# Side-chain requirements of a minibinder for a dCTP deaminase

An exposed β-strand poses a double chemical problem for a binder. Its backbone amides and carbonyls need hydrogen-bond partners to replace the water they lose, while the neighbouring side chains need a surface of matching shape and polarity. The site examined here, on the dUMP-forming dCTP deaminase from Euryarchaeota, consisted of strands and adjoining loops.

Target sequence: MILSSSEIERRLRGEDMSGDLVIEPYSEECQQPASYDLRVGGDFVLPPRVCTLVNTLERVELPSDLAATMRCRSSFGRRGVILTAGFVDPGFRGQLTLCLVNMGAEHLTLRKNDRVVQIIFHQVSDGKNAYSGRYQDSTGVIQAR

Starting minibinder, 78 residues: GNEPNARVLLDVRAGGRRVARLERVGEIYDLSVLDDDLSFEEMDLLGMIAKERVANLAEGRASSPRMEALQAELEAAR

In silico complex, binder last:
Amino acid sequence: MILSSSEIERRLRGEDMSGDLVIEPYSEECQQPASYDLRVGGDFVLPPRVCTLVNTLERVELPSDLAATMRCRSSFGRRGVILTAGFVDPGFRGQLTLCLVNMGAEHLTLRKNDRVVQIIFHQVSDGKNAYSGRYQDSTGVIQAR
Amino acid sequence: GNEPNARVLLDVRAGGRRVARLERVGEIYDLSVLDDDLSFEEMDLLGMIAKERVANLAEGRASSPRMEALQAELEAAR
């Protein structure tokens, strides 16, 4: 079951014992009917035929009952950009690392705060088995430390 | 300059050949895909491998069980 905008917002307010969803910083302009638009955390150049690792502006925290998938926003997909490795496990905490492949012929420039991918939240009906292979992802920001 | 920050972090191999190369150039991580015949599943695995390598470097690890599993999946997908 995909979370609607009202359910995403309810989970962000933490008013439910299962509502440990975090998206920081949150912007109403990024909220869509059944997804949330993630922004890039810095400036990047995407060379043709290269998968460039790009961190999001947002830090997210997923509770044990939610997983997520990510897709390029349609404007980026029409420019020949695809997202790989777009699954987010329950229990993930941190900035998301986007693997963006520029299949086009020209260098593409991303500027900080550009909305490039959408995140779609999926309910996990029984979280016991869903997080047995749990994984804590780190961003390039952590390596700079 | 930019050139002193260029560094190969991983050569990804499958089917007896290098299919991708992960590099750090300054603060940017780029995965060059060297094989034009990769399926979407293989591209997705390459993305996961790149992310795992960066995470392992941040934790001071040369590898991880997840990296080994991802590389085995890539090999099997070839």
């Amino acid at each position: 079951m995909i979370l609607s905008s009202s359910e995403i917002e309810r989970r962000l307010r933490g008013e439910d014992m299962s509502g440990d969803l975090v998206i920081e910083p949150y912007s109403e302009e990024c909220q869509q009917p059944a997804s949330y638009d993630l922004r890039v955390g810095g400036d990047f150049v995407l060379p043709p035929r290269v998968c460039t690792l790009v961190n999001t502006l947002e830090r997210v925290e997923l509770p044990s009952d939610l997983a997520a998938t990510m897709r390029c926003r349609s404007s980026f997909g029409r420019r020949g950009v695809i997202l790989t490795a777009g699954f987010v496990d329950p229990g993930f905490r941190g900035q998301l690392t986007l693997c963006l492949v520029n299949m086009g012929a020209e260098h593409l420039t991303l500027r900080k705060n550009d909305r490039v991918v959408q995140i779609i939240f999926h309910q996990v009906s029984d979280g016991k088995n869903a997080y047995s292979g749990r994984y804590q992802d780190s961003t390039g920001v952590i390596q700079a430390r | 300059g930019n050139e002193p920050n260029a560094r190969v972090l991983l050569d990804v191999r499958a089917g007896g050949r290098r299919v991708a190369r992960l590099e750090r150039v300054g603060e940017i991580y780029d995965l060059s895909v060297l094989d034009d015949d990769l399926s979407f599943e293989e591209m997705d695995l390459l993305g996961m491998i790149a992310k795992e390598r960066v995470a392992n470097l941040a934790e001071g690890r040369a590898s991880s069980p997840r990296m080994e599993a991802l590389q085995a999946e890539l090999e099997a997908a070839r």

All structures were modelled, and the effects on binding are estimates drawn from them that have not been tested by experiment.

In the starting model, the binder's third strand paired with the target backbone at C51 and L53, and its first helix lay against target residues including A85, T97 and C99. Each candidate carried one swap and was compared with the current lead, the best design up to that point.

## 1. E27F

Binder E27, a loop residue with no consistent target contact, was replaced by phenylalanine. The swap was predicted to impair binding and was set aside. The candidate could not be placed reliably on the target, so its contacts offered no explanation.

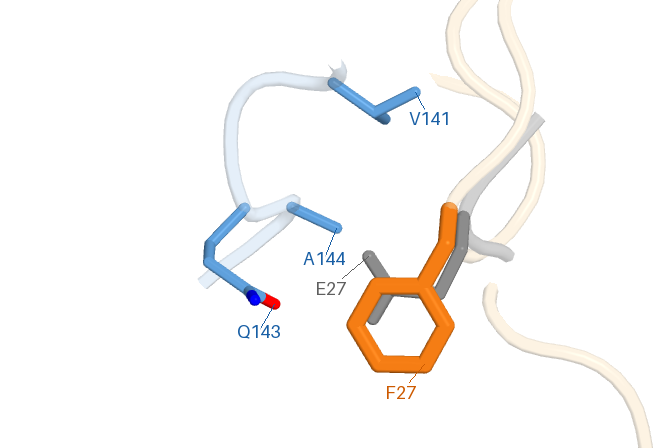
The E27F swap near target V141, Q143 and A144, with the old side chain in gray, the new one in orange and target residues in blue. Each close-up shows one of several predicted models, with close polar atoms joined by dashes; a bond that most other predictions lack is treated as absent in the text.

## 2. L57H

In the binder's first helix, histidine replaced L57, which had no persistent partner on the target. Predicted binding was essentially unchanged, and the starting design remained the current lead. H57 was likewise unengaged. A salt bridge between binder D36 and target R49 disappeared, suggesting that this pair contributed little.

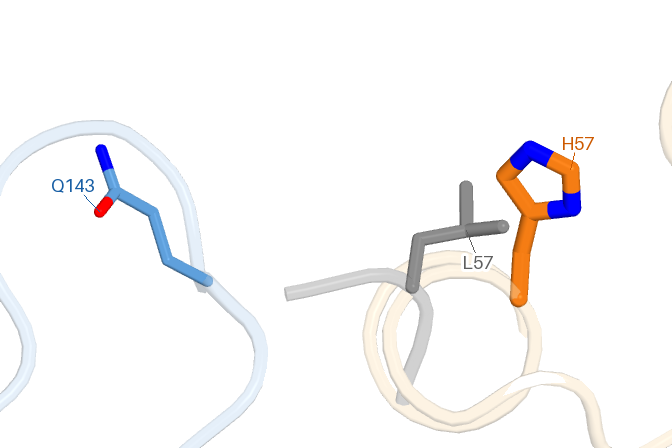
The L57H swap, shown with target Q143.

## 3. A58L

The next residue of the binder helix, A58, only grazed target Q143 and was enlarged to leucine. This candidate was predicted to bind about as well as the current lead and was not retained. Its position on the target was uncertain, leaving the leucine's contacts unknown.

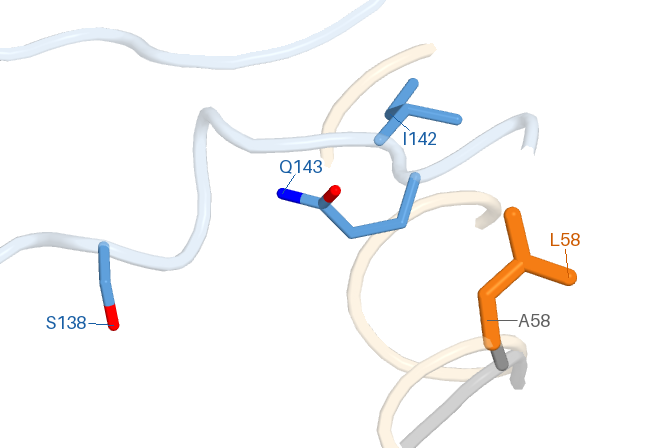
The A58L swap with target S138, I142 and Q143.

## 4. G47A

Binder G47, in the first helix, lay in light contact with target T84, A85 and C99. Changing it to alanine reduced predicted binding, so glycine stayed. No dependable arrangement of the complex emerged. Alanine usually stabilizes a helix relative to glycine, but here its methyl group may have lacked room against the target.

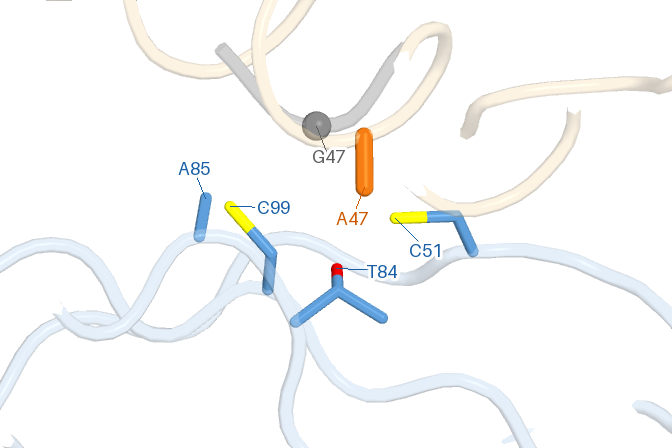
The G47A swap with target C51, T84, A85 and C99.

## 5. V33Q

Glutamine was substituted for V33, a residue of the binder's third strand that brushed target R49. The candidate was predicted to bind worse and was dropped. Its model was too uncertain to assign contacts. One possibility is that the polar amide was poorly suited to the nonpolar target surface nearby.

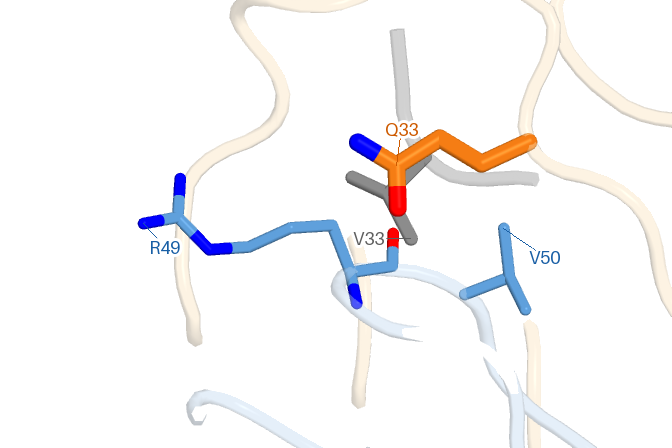
The V33Q swap beside target R49 and V50.

## 6. E52P

Binder E52, which made marginal contact with target Y135 from the first helix, became proline. Predicted binding was reduced, and the current lead stood. No reliable binding geometry was obtained. Proline lacks the amide hydrogen needed for helical hydrogen bonding, so it plausibly distorted the segment carrying the binder's interface residues A50 and K51.

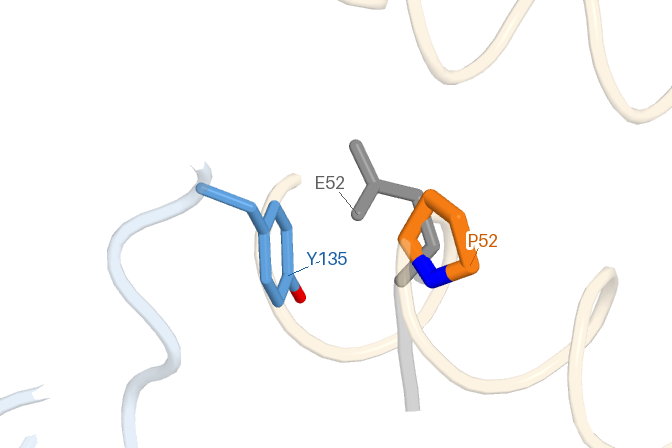
The E52P variant laid onto the earlier design's pose, with target Y135.

## 7. L31F

L31, in the binder's third strand, rested against target C51 and was hydrogen-bonded to it backbone to backbone. A swap to phenylalanine was predicted to impair binding, and leucine was kept. The complex could not be modelled with confidence. The larger, rigid ring may have been hard to accommodate where the strands met.

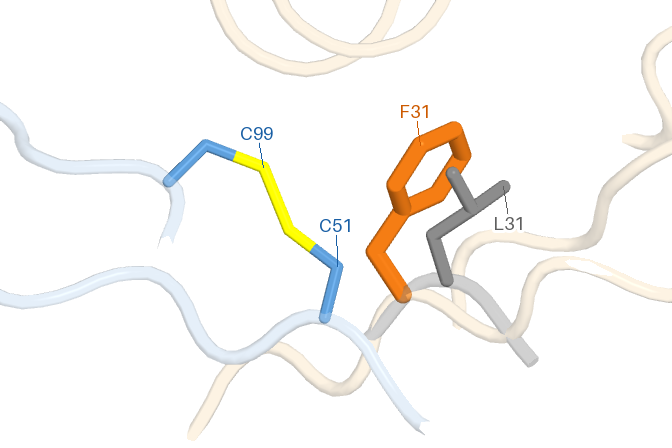
The L31F swap with target C51 and C99.

## 8. G47S

Serine took the place of binder G47, the helical residue skimming target T84, A85 and C99. This candidate was predicted to bind worse and was not carried forward. As with alanine, its placement was unreliable. That small polar and nonpolar side chains fared alike pointed to a shortage of space.

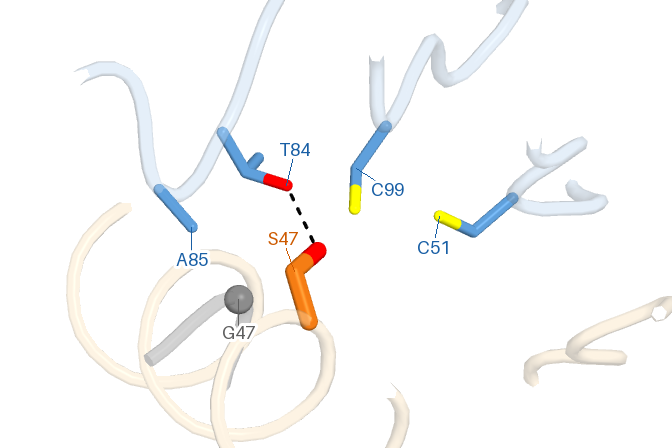
The G47S swap with target C51, T84, A85 and C99.

## 9. I28Q

Binder I28, which leaned on target F44 from the third strand, was changed to glutamine. Predicted binding was greatly improved, and the candidate became the current lead. The binder shifted on the target, with Q28 preserving the F44 contact and adding a hydrogen bond to the backbone of target V45. Glutamine probably suited this position because its methylene groups could lie against the aromatic ring while its amide reached a backbone partner.

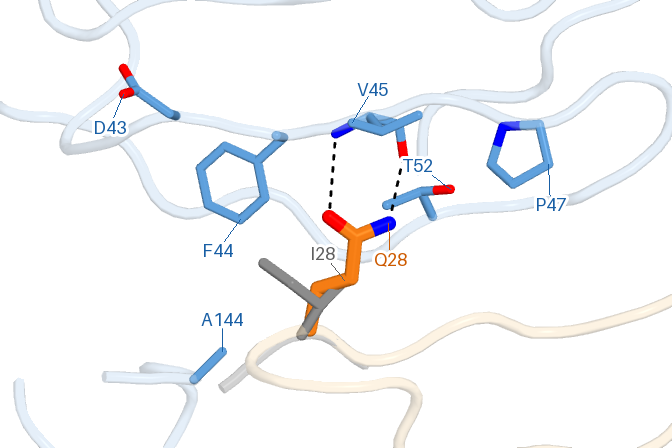
The I28Q swap among target D43, F44, V45, P47, T52 and A144.

## 10. Y29G

In the binder's third strand, Y29 met target L53 through both side-chain packing and a backbone hydrogen bond. Replacing it with glycine was predicted to impair binding severely, and tyrosine stayed. G29 kept the hydrogen bond but lost the packing. The binder also moved, and its E52 and R66 gave up contacts they had made with target Y135 in the current lead. Backbone pairing alone thus appeared insufficient, and glycine's flexibility may have further loosened the strand.

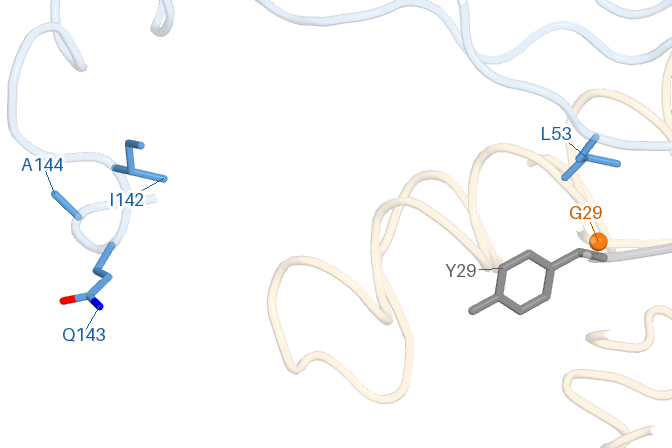
The Y29G swap with target L53, I142, Q143 and A144.

## 11. D30L

Leucine replaced binder D30, a third-strand residue that touched target V50 and hydrogen-bonded to target T52. The candidate was predicted to bind better and became the current lead, carrying I28Q and D30L.

In a shifted complex, L30 nestled against target P47 and T52, and binder D44 gained a hydrogen bond to target T84. The proline ring and threonine methyl likely favoured a hydrocarbon neighbour over a carboxylate, which is costly to strip of water. The contacts of binder E52 and R66 with target Y135 were lost here too, suggesting that they were dispensable.

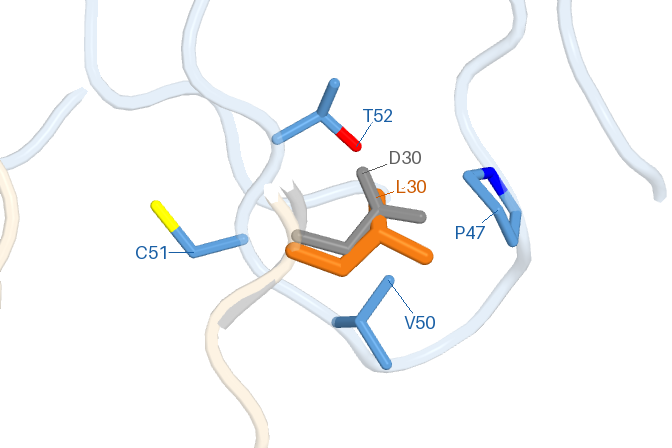
The D30L swap with target P47, V50, C51 and T52.

## 12. V33F

Binder V33, which had no stable target contact in the current lead, was exchanged for phenylalanine. This third-strand swap was predicted to improve binding and joined I28Q and D30L in the current lead.

F33 reached target C51 and V101. As the binder resettled, its L30 gained contact with target V50 and its F40 with target I82 and T84, while the hydrogen bond from binder D44 to T84 was lost. The ring probably covered a nonpolar patch that valine was too short to reach and that glutamine, tried in the starting design, was too polar to suit.

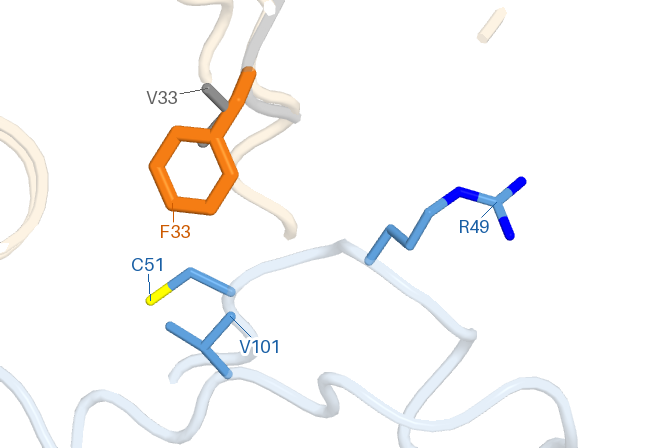
The V33F swap with target R49, C51 and V101, the old binder laid onto the new pose.

## 13. Y29H

Binder Y29, still lying against target L53 and paired with its backbone, was changed to histidine. Predicted binding stayed about level, and the swap was not adopted. H29 preserved both interactions. Read alongside the glycine candidate, this suggested that the position needed a side chain to cover L53, and that a smaller ring could serve.

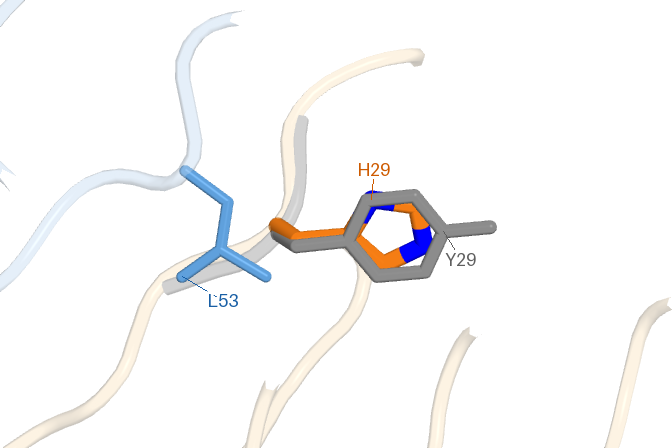
The Y29H swap beside target L53.

## 14. E73W

In the binder's second helix, E73 had no regular contact with the target and was replaced by tryptophan. There was no appreciable change in predicted binding, so the current lead was kept. W73 found no steady partner either. Backbone hydrogen bonds appeared from binder K51 and E52 to target Y135, apparently to little effect.

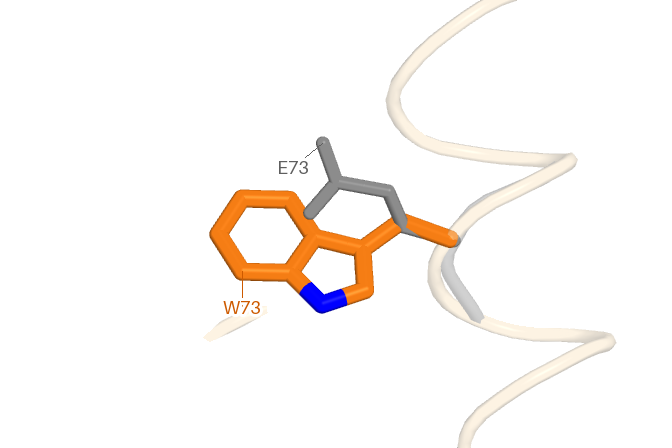
The E73W swap, with the old binder laid onto the new pose and no target residue near enough to draw.

## 15. G47L

Leucine was introduced at binder G47, where the first helix passed close to target T84, A85 and C99. The candidate was predicted to bind far worse and was discarded. L47 did contact C99, but the binder was displaced, separating its F33 from target V101 and its F40 from target I82 and T84. The side chain seemed to act as a wedge, consistent with the crowding inferred for alanine and serine.

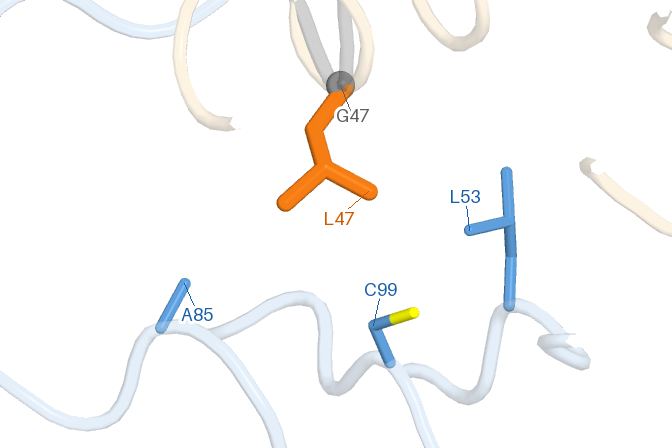
The G47L swap with target L53, A85 and C99, the old binder laid onto the new pose.

## 16. R66N

Binder R66, in the second helix, made no lasting target contact in the current lead. Its replacement by asparagine left predicted binding much the same and was not retained. N66 also lacked a consistent partner, which probably explained why removing the positive charge mattered so little.

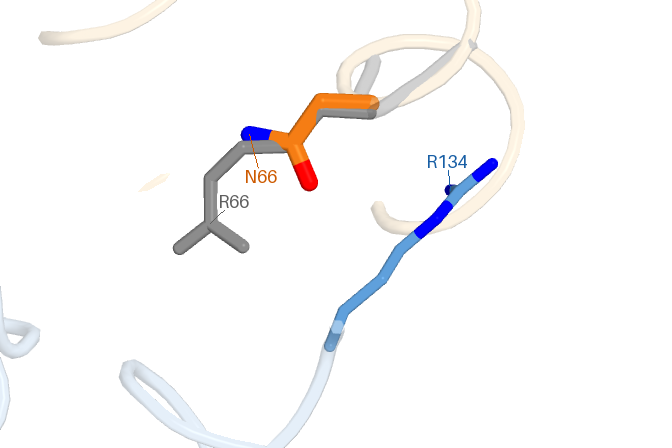
The R66N swap, shown with target R134.

## 17. D44T

Threonine replaced D44, a residue of the binder's first helix that hydrogen-bonded to the backbone of target A85. Predicted binding was reduced, and aspartate was kept. T44 rested on A85 without forming that bond. Simple packing apparently could not substitute for a carboxylate, which is well suited to accepting a hydrogen bond from a loop's backbone amide.

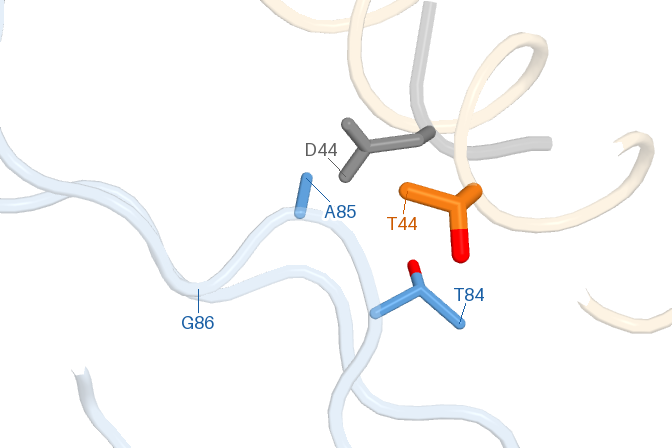
The D44T swap with target T84, A85 and G86.

## 18. A69S

Binder A69, a second-helix residue without sustained target contact, became serine. The swap was predicted to be roughly neutral for binding, and the current lead stood. S69 did not engage the target consistently, so the added hydroxyl presumably had little to offer the interface.

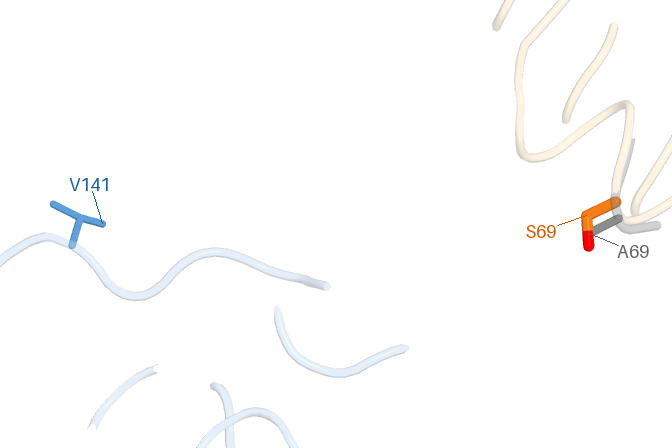
The A69S swap, shown with target V141.

## The resulting design and the preferences of the site

The best design overall was candidate 12, which combined I28Q, D30L and V33F. It was predicted to bind far better than the starting design, and its interface was modelled with confidence.

Final sequence: GNEPNARVLLDVRAGGRRVARLERVGEQYLLSFLDDDLSFEEMDLLGMIAKERVANLAEGRASSPRMEALQAELEAAR

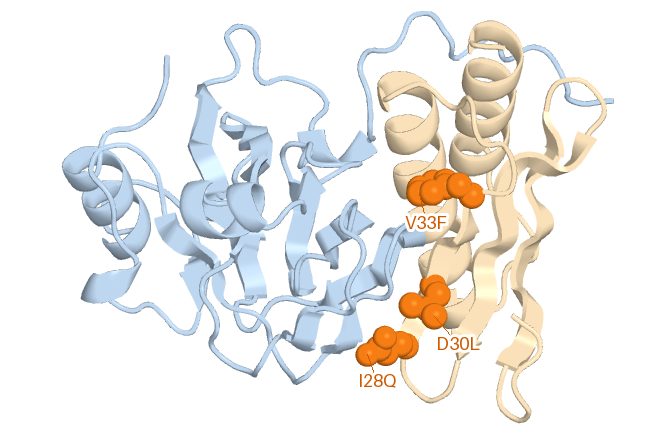
The whole final complex, with the target in pale blue, the binder in pale orange and the side chains that differ from the start as orange spheres.

The predictions favoured a binder strand whose positions 29 and 31 paired with the backbone of target L53 and C51. Along it, they preferred glutamine at 28, which combined packing against target F44 with a hydrogen bond to target V45, and a tyrosine or histidine ring at 29 to cover target L53. Nonpolar side chains completed the strand's contacts: leucine at 30 for target P47, V50 and T52, leucine at 31 for target C51, and phenylalanine at 33 for target C51 and V101.

In the binder's first helix, the models favoured glycine at 47 for close approach and aspartate at 44 for the backbone of target A85. Binder F40 lay against target I82 and T84, binder M48 against A85 and binder A50 against L53, while binder K51 hydrogen-bonded to the target backbone at A85 and T97. These last positions were never varied, so their best side chains remained unknown.

Swaps in the binder's second helix made little predicted difference. The predictions argued against adding a side chain at 47, removing the one at 29 or giving up the hydrogen bond at 44, and also against phenylalanine at 27 or 31, glutamine at 33 and proline at 52. Overall, they favoured polar groups where the target backbone offered a partner, and hydrophobic bulk where a nonpolar surface had room for it.